User: The target is a DUF3791 domain-containing protein from Campylobacter sp.: MPLLLKLNFDIISLSFKMRKTMDEKISFCIFCIENTARSLGISGTKMYDKLEKSGLIDDYIFAHYDTLHTQSKEYIINDIKNALEAKGVR

The starting nanobody is: EVQLVESGGGLVQPGGSLRLSCAASDYTGSIVYMGWYRQAPGKGREFVAAILGNGPPLYADSVKGRFTISRDNSKNTVYLQMNSLRAEDTAVYYCAARVWGESSKRYWGQGTQVTVSS

A model of the two together, with the target as the first chain:
């Protein structure tokens, strides 16, 4: 791919990402909650409550979206479990 | 299947207000997310506001400070109070919901027209 064409594609992609960031973060957050809940055998509602109480929705999932959403599902699930344990949330 | 019914759209002058409602019914799982999207002619559908679980409201930057989303859990209904309306807010407004168990799927309402014009 020519460098100029690649650069224009990257600029368009970044602009599009910035315009949809909140919707993408919400969708990723729901993905994290549902898959971690499934792994622990609890309801999505209960998993959401645990993560919200510990501040991990805002301070972890949303705050680290750029790096976290590039990781594997298994990495994300295990990292969330470890974060909950570190916070002492049952 | 989740059914979503919007109401409250209409014609309003710039600077005016409207309140949209969306009632959810016929659901068998827990609703994880209710929110509002809008689509202007010739444009894609864009995020406006949402409530995830029991969390604080989330807003697109373009509507922050002017729109307020709220939820009545006893009726499984979400509202969008739209103040200081501008011509740029003219669009069909769609309610959306997601449920645990198939949370990657969005359920949509039929849409309600909001027109901001002098």
């Amino acid at each position: 791919m020519p460098l100029l064409l690649k650069l224009n594609f990257d600029i368009i992609s970044l602009s599009f990402k910035m315009r949809k960031t909140m919707d993408e973060k919400i969708s990723f957050c729901i993905f994290c909650i549902e898959n971690t809940a499934r792994s622990l055998g609890i309801s999505g509602t209960k998993m959401y409550d645990k993560l919200e109480k510990s501040g991990l929705i805002d301070d972890y999932i949303f705050a680290h979206y750029d790096t976290l959403h590039t990781q594997s599902k298994e990495y994300i699930i295990n990292d969330i479990k470890n974060a909950l344990e570190a916070k002492g949330v049952r | 299947e989740v059914q979503l019914v919007e109401s409250g759209g209409g014609l309003v002058q710039p600077g005016g207000s409207l309140r949209l409602s969306c009632a959810a019914s016929d659901y068998t799982g827990s609703i994880v997310y209710m929110g509002w999207y809008r689509q202007a002619p010739g444009k894609g559908r864009e995020f406006v506001a949402a409530i995830l679980g029991n969390g604080p409201p989330l807003y697109a930057d373009s509507v922050k400070g002017r729109f307020t989303i709220s939820r009545d859990n006893s009726k499984n209904t979400v509202y969008l109070q739209m103040n200081s309306l501008r011509a740029e807010d003219t669009a069909v407004y769609y309610c959306a919901a997601r449920v645990w168990g198939e949370s990657s799927k969005r359920y949509w309402g039929q849409g309600t027209q909001v027109t901001v014009s002098s």

Where do they meet?

Reply: On the target's helices. All structures and outcomes here are model predictions, not assay measurements. Numbering is sequential along each chain, with no antibody scheme.

Binder Y33, F47, L52 and L58 cover a largely hydrophobic patch of target M22, I26, C29, I30, Y48 and F62. In CDR3, W100 lies against target I33, E34, G44 and T45. Polar contacts reach target D23, S27 and E34. Mutations are always in the binder, and each candidate is compared with the incumbent, the best design so far.

User: What about L to N at position 58, R to Y at 98, E to R at 102 and S to N at 103?

Reply: The modelled interaction gets much weaker, with no reliable placement of the binder. Losing L58's hydrophobic contacts or R98's hydrogen bond to target S27 could contribute, but the mutations cannot be separated.

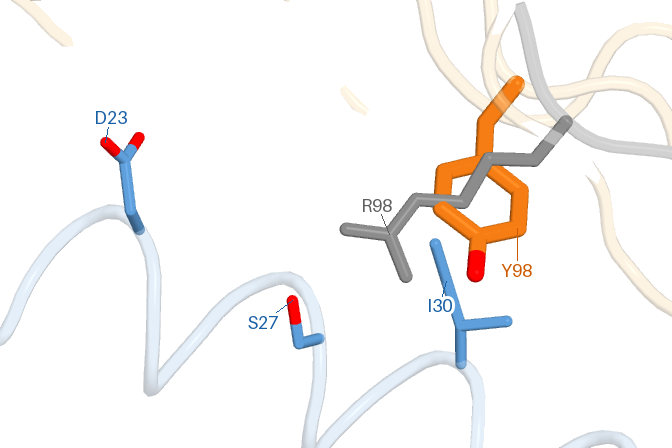
R to Y at 98 near target D23, S27 and I30, with old side chain gray, new orange and target blue. Dashes in these pictures mark polar contacts in a single prediction; the text counts only contacts that most of the models share.

User: L to F at position 52 and G to H at 53?

Reply: The pair is predicted to be harmless. F52 trades target C29 for I26, and H53 reaches target T45, perhaps offsetting the lost backbone hydrogen bonds to Y48.

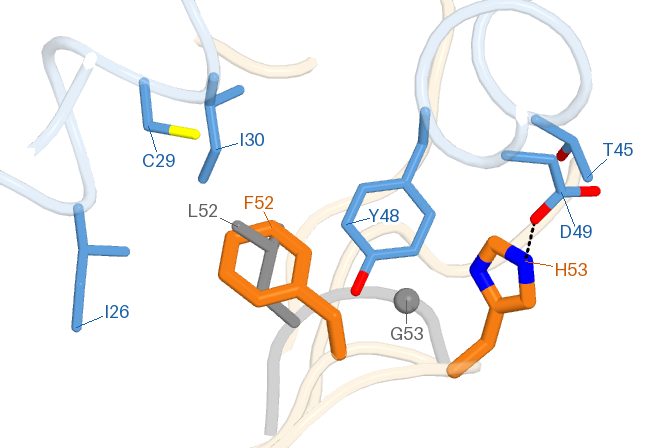
L to F at 52 and G to H at 53 beside target I30, T45 and Y48.

User: G to N at position 101?

Reply: The modelled interaction is essentially unchanged. Either residue bonds to target E34 through its backbone, although binder S103 loses its own backbone bond.

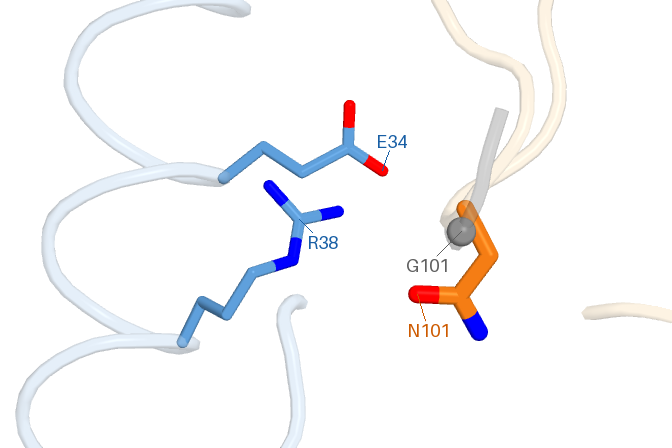
G to N at 101 near target E34 and R38.

User: G to H at position 101 and S to N at 103?

Reply: This is predicted to be harmful. H101 keeps the backbone bond to target E34, but N103 loses serine's hydrogen bonds there, a plausible cost.

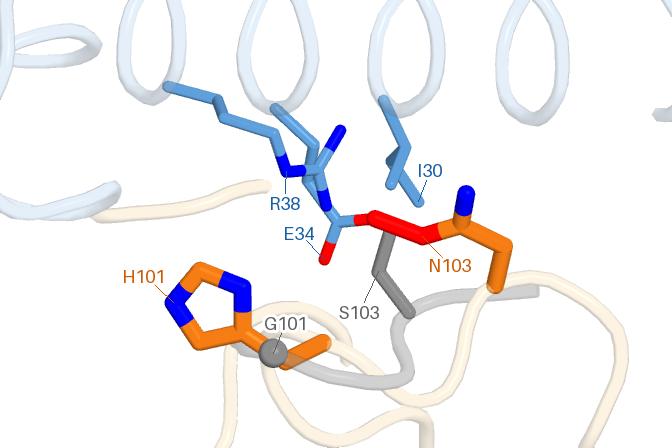
G to H at 101 and S to N at 103 near target E34.

User: L to Y at position 58 and W to M at 100?

Reply: The modelled interaction gets weaker. Y58 keeps leucine's contacts and hydrogen-bonds to target D58, so suspicion falls on methionine, which lacks tryptophan's broad ring and loses target E34 and T45.

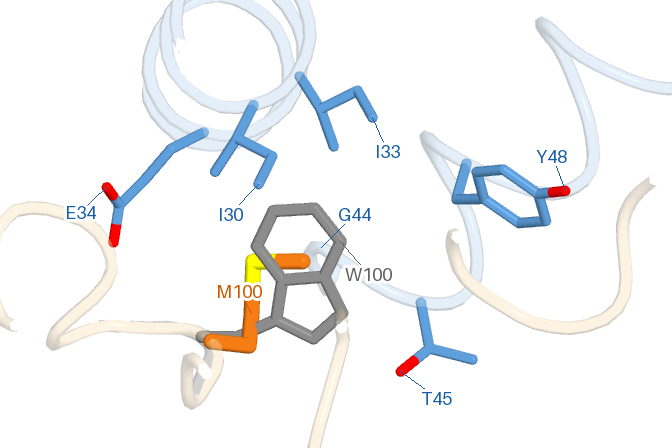
W to M at 100 beside target I33, E34, G44 and T45.

User: G to F at position 53 and N to P at 54?

Reply: Together they are predicted to be harmful. P54 engages target Y48, but F53 only grazes it, and binder L52 and G55 lose their backbone bonds to it. Proline may constrain the loop unfavorably.

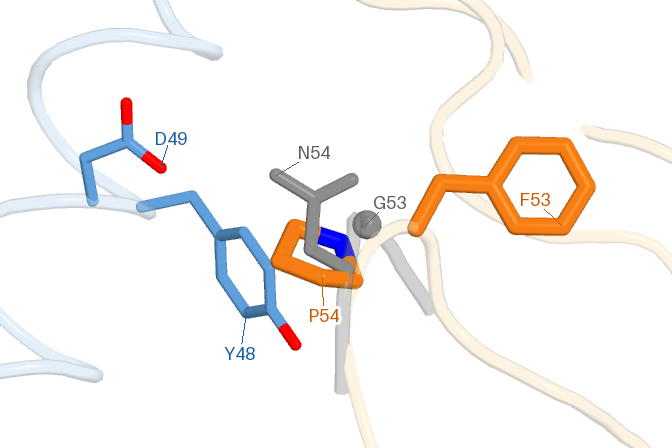
G to F at 53 and N to P at 54 near target Y48 and D49.

User: L to F at position 52 alone?

Reply: The modelled interaction weakens. The ring gains target F62 but loses the backbone bond to Y48, while binder Y33 loses target I30 and binder L58 loses F62. It may crowd its neighbors.

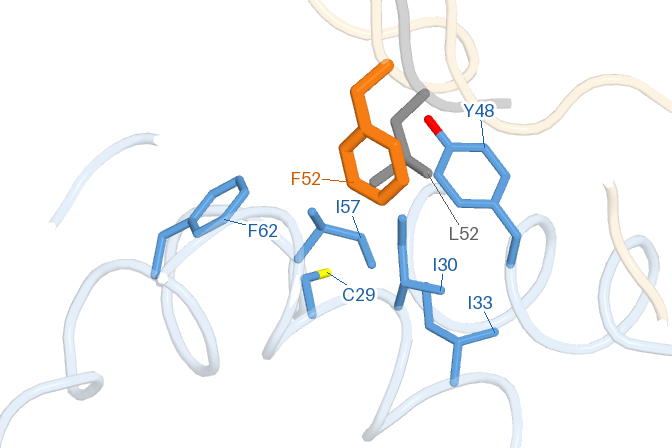
L to F at 52 among target C29, I30, Y48 and F62.

User: G to W at position 53, G to Y at 55, L to K at 58 and W to T at 100?

Reply: The set is predicted to be harmless. W53 takes over the target surface W100 covered, apparently compensating from another loop, while T100 hydrogen-bonds to target E34. Y55 adds contacts around target D58, and K58 keeps leucine's partners, presumably through its hydrocarbon stem.

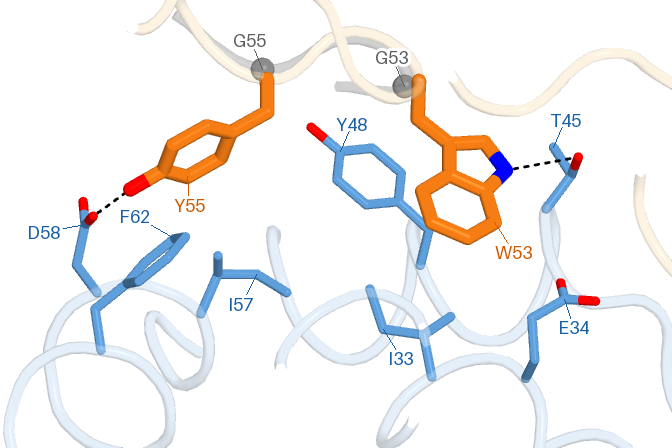
G to W at 53 and G to Y at 55 near target I33, T45, Y48 and D58.

User: Y to W at position 33, L to R at 52, G to K at 53 and L to A at 58?

Reply: The modelled interaction stays about level. R52 forms salt bridges with target E52 and D58, and K53 with target D49. W33 picks up target C29 and F62, perhaps replacing the leucines' lost packing.

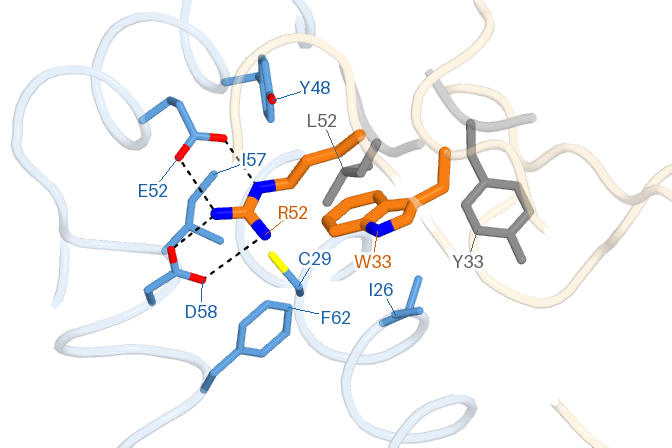
Y to W at 33 and L to R at 52 near target C29, E52, D58 and F62.

User: Y to V at position 33, L to F at 52, G to H at 53 and G to N at 101?

Reply: The modelled interaction gets stronger, making this the incumbent. F52 adds target F62, H53 rests against target Y48, and N101 keeps the backbone bond. V33 only brushes target I26 and I30. Shrinking it may make room for F52, though no candidate tests it alone.

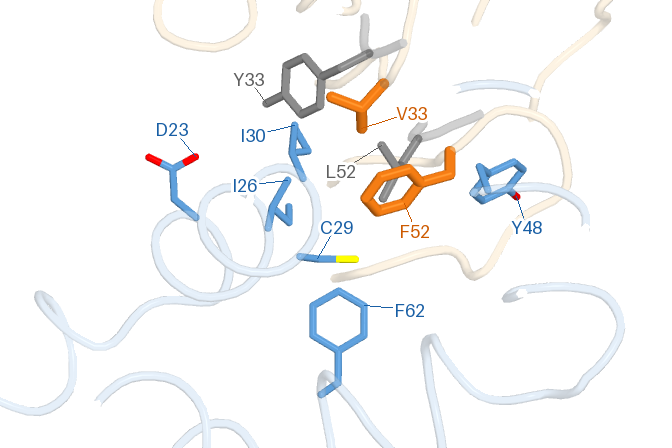
Y to V at 33 and L to F at 52 near target I26, I30 and F62.

User: F to L at position 52 and W to F at 100?

Reply: This is predicted to be harmful. L52 loses target C29 and I30, while F100 loses target Y48 and T45, including tryptophan's hydrogen bond. Both smaller residues cover less surface.

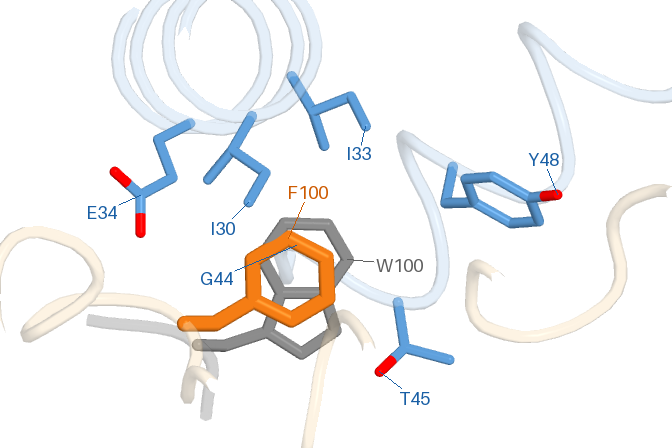
W to F at 100 beside target I33, E34, T45 and Y48.

User: W to F at position 100 alone?

Reply: That is predicted to be harmless, and the incumbent stays. The ring still covers target I33, E34, G44 and T45, and binder S30 now hydrogen-bonds to T45. This implicates L52 in the previous loss, at least alongside F100.

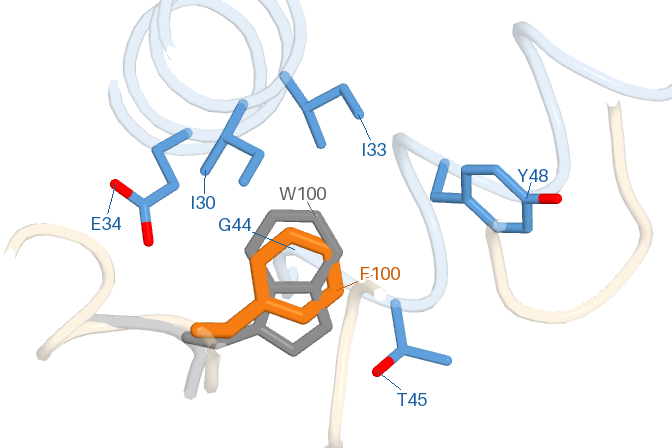
W to F at 100 near target I33, G44 and T45.

User: P to F at position 56 and N to H at 101?

Reply: The modelled interaction gets weaker. F56 adds target D58 and H101 keeps its backbone bond, but binder F52 loses target I30 and F62, suggesting that CDR2 shifts.

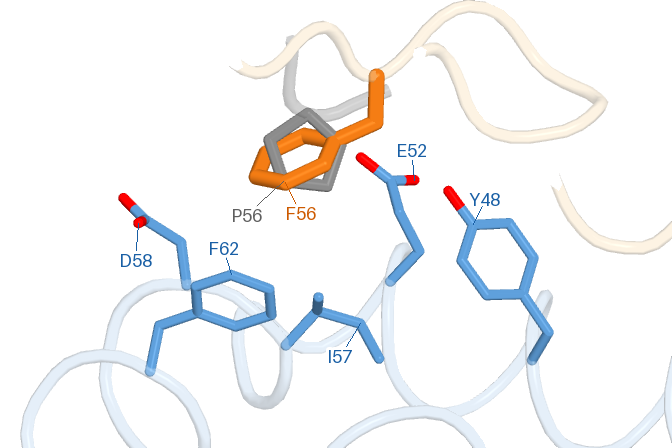
P to F at 56 near target I57, D58 and F62.

User: V to A at position 32?

Reply: It is predicted to be helpful and joins the incumbent. Alanine gives up target I30, which binder W100 now reaches, and binder R106 hydrogen-bonds to target S27. Trimming may let CDR3 settle, although F52 loses target C29 and F62.

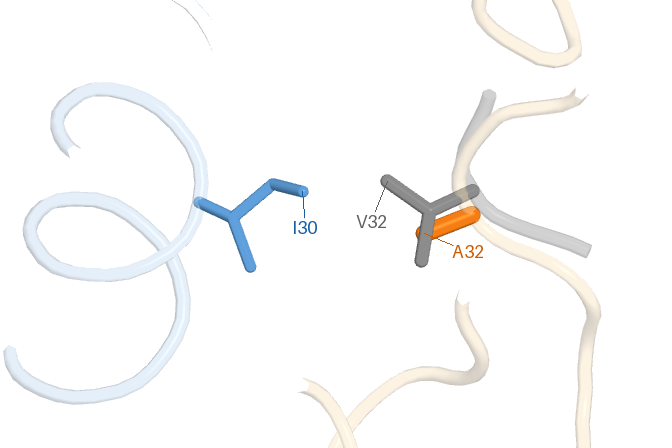
V to A at 32 beside target I30.

User: Y to Q at position 59 and S to G at 104?

Reply: The modelled interaction strengthens, and both mutations carry forward. Neither residue makes much contact, but binder E102 and S103 gain backbone bonds to target E34, replacing serine's side-chain bond. Glycine's flexibility may allow this, though its effect is not isolated.

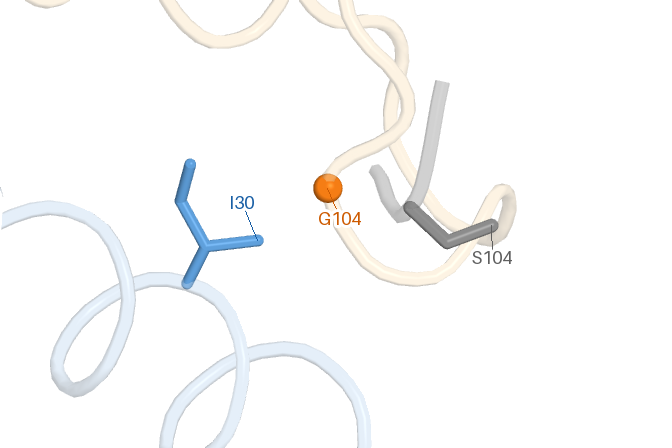
S to G at 104 near target I30.

User: F to L at position 52 and L to N at 58?

Reply: This is predicted to be very harmful. L52 regains a backbone bond to target Y48 but loses I26 and C29, and polar N58 loses target F62. Both changes probably thin the hydrophobic cover.

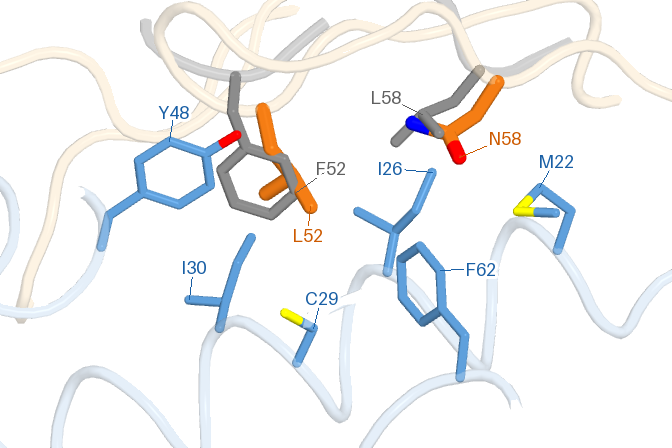
F to L at 52 and L to N at 58 near target I26, C29 and F62.

User: F to H at position 52?

Reply: The modelled interaction gets far weaker. Histidine keeps only target Y48, losing I26, C29 and I30. Its smaller, polar ring seems poorly suited to that surface.

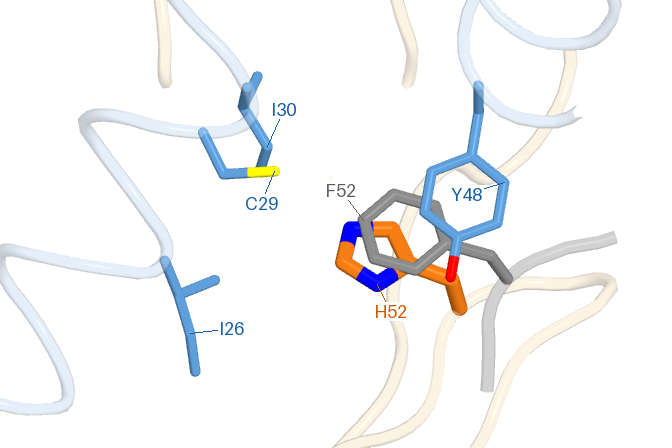
F to H at 52 beside target I26, C29, I30 and Y48.

User: Which design is best overall?

Reply: The one carrying A32, V33, F52, H53, Q59, N101 and G104, predicted to bind far more strongly than the start: EVQLVESGGGLVQPGGSLRLSCAASDYTGSIAVMGWYRQAPGKGREFVAAIFHNGPPLQADSVKGRFTISRDNSKNTVYLQMNSLRAEDTAVYYCAARVWNESGKRYWGQGTQVTVSS

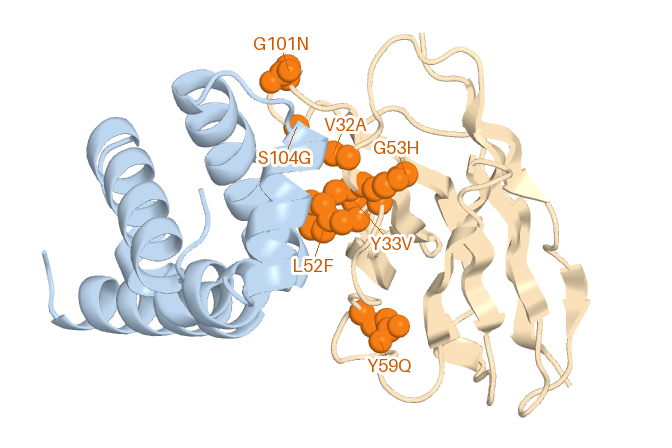
The final complex, target pale blue and binder pale orange, with changed side chains as orange spheres.

User: What does this target want from a binder?

Reply: The predictions favor hydrophobic cover from binder F47, F52 and L58 over target M22, I26, C29, I30, Y48 and F62. F52 does best with small neighbors at 32 and 33 and histidine at 53. The surface around target I33 and T45 suits an aromatic ring, from position 100 or possibly 53.

Around these, the favored design has binder Y37, R98 and R106 meeting target D23, and the backbone of 101 to 103 bonding to target E34, with glycine at 104. Avoid histidine at 52, and be wary of asparagine at 58 or 103, methionine at 100 and proline at 54, which appear only in combinations predicted to weaken binding.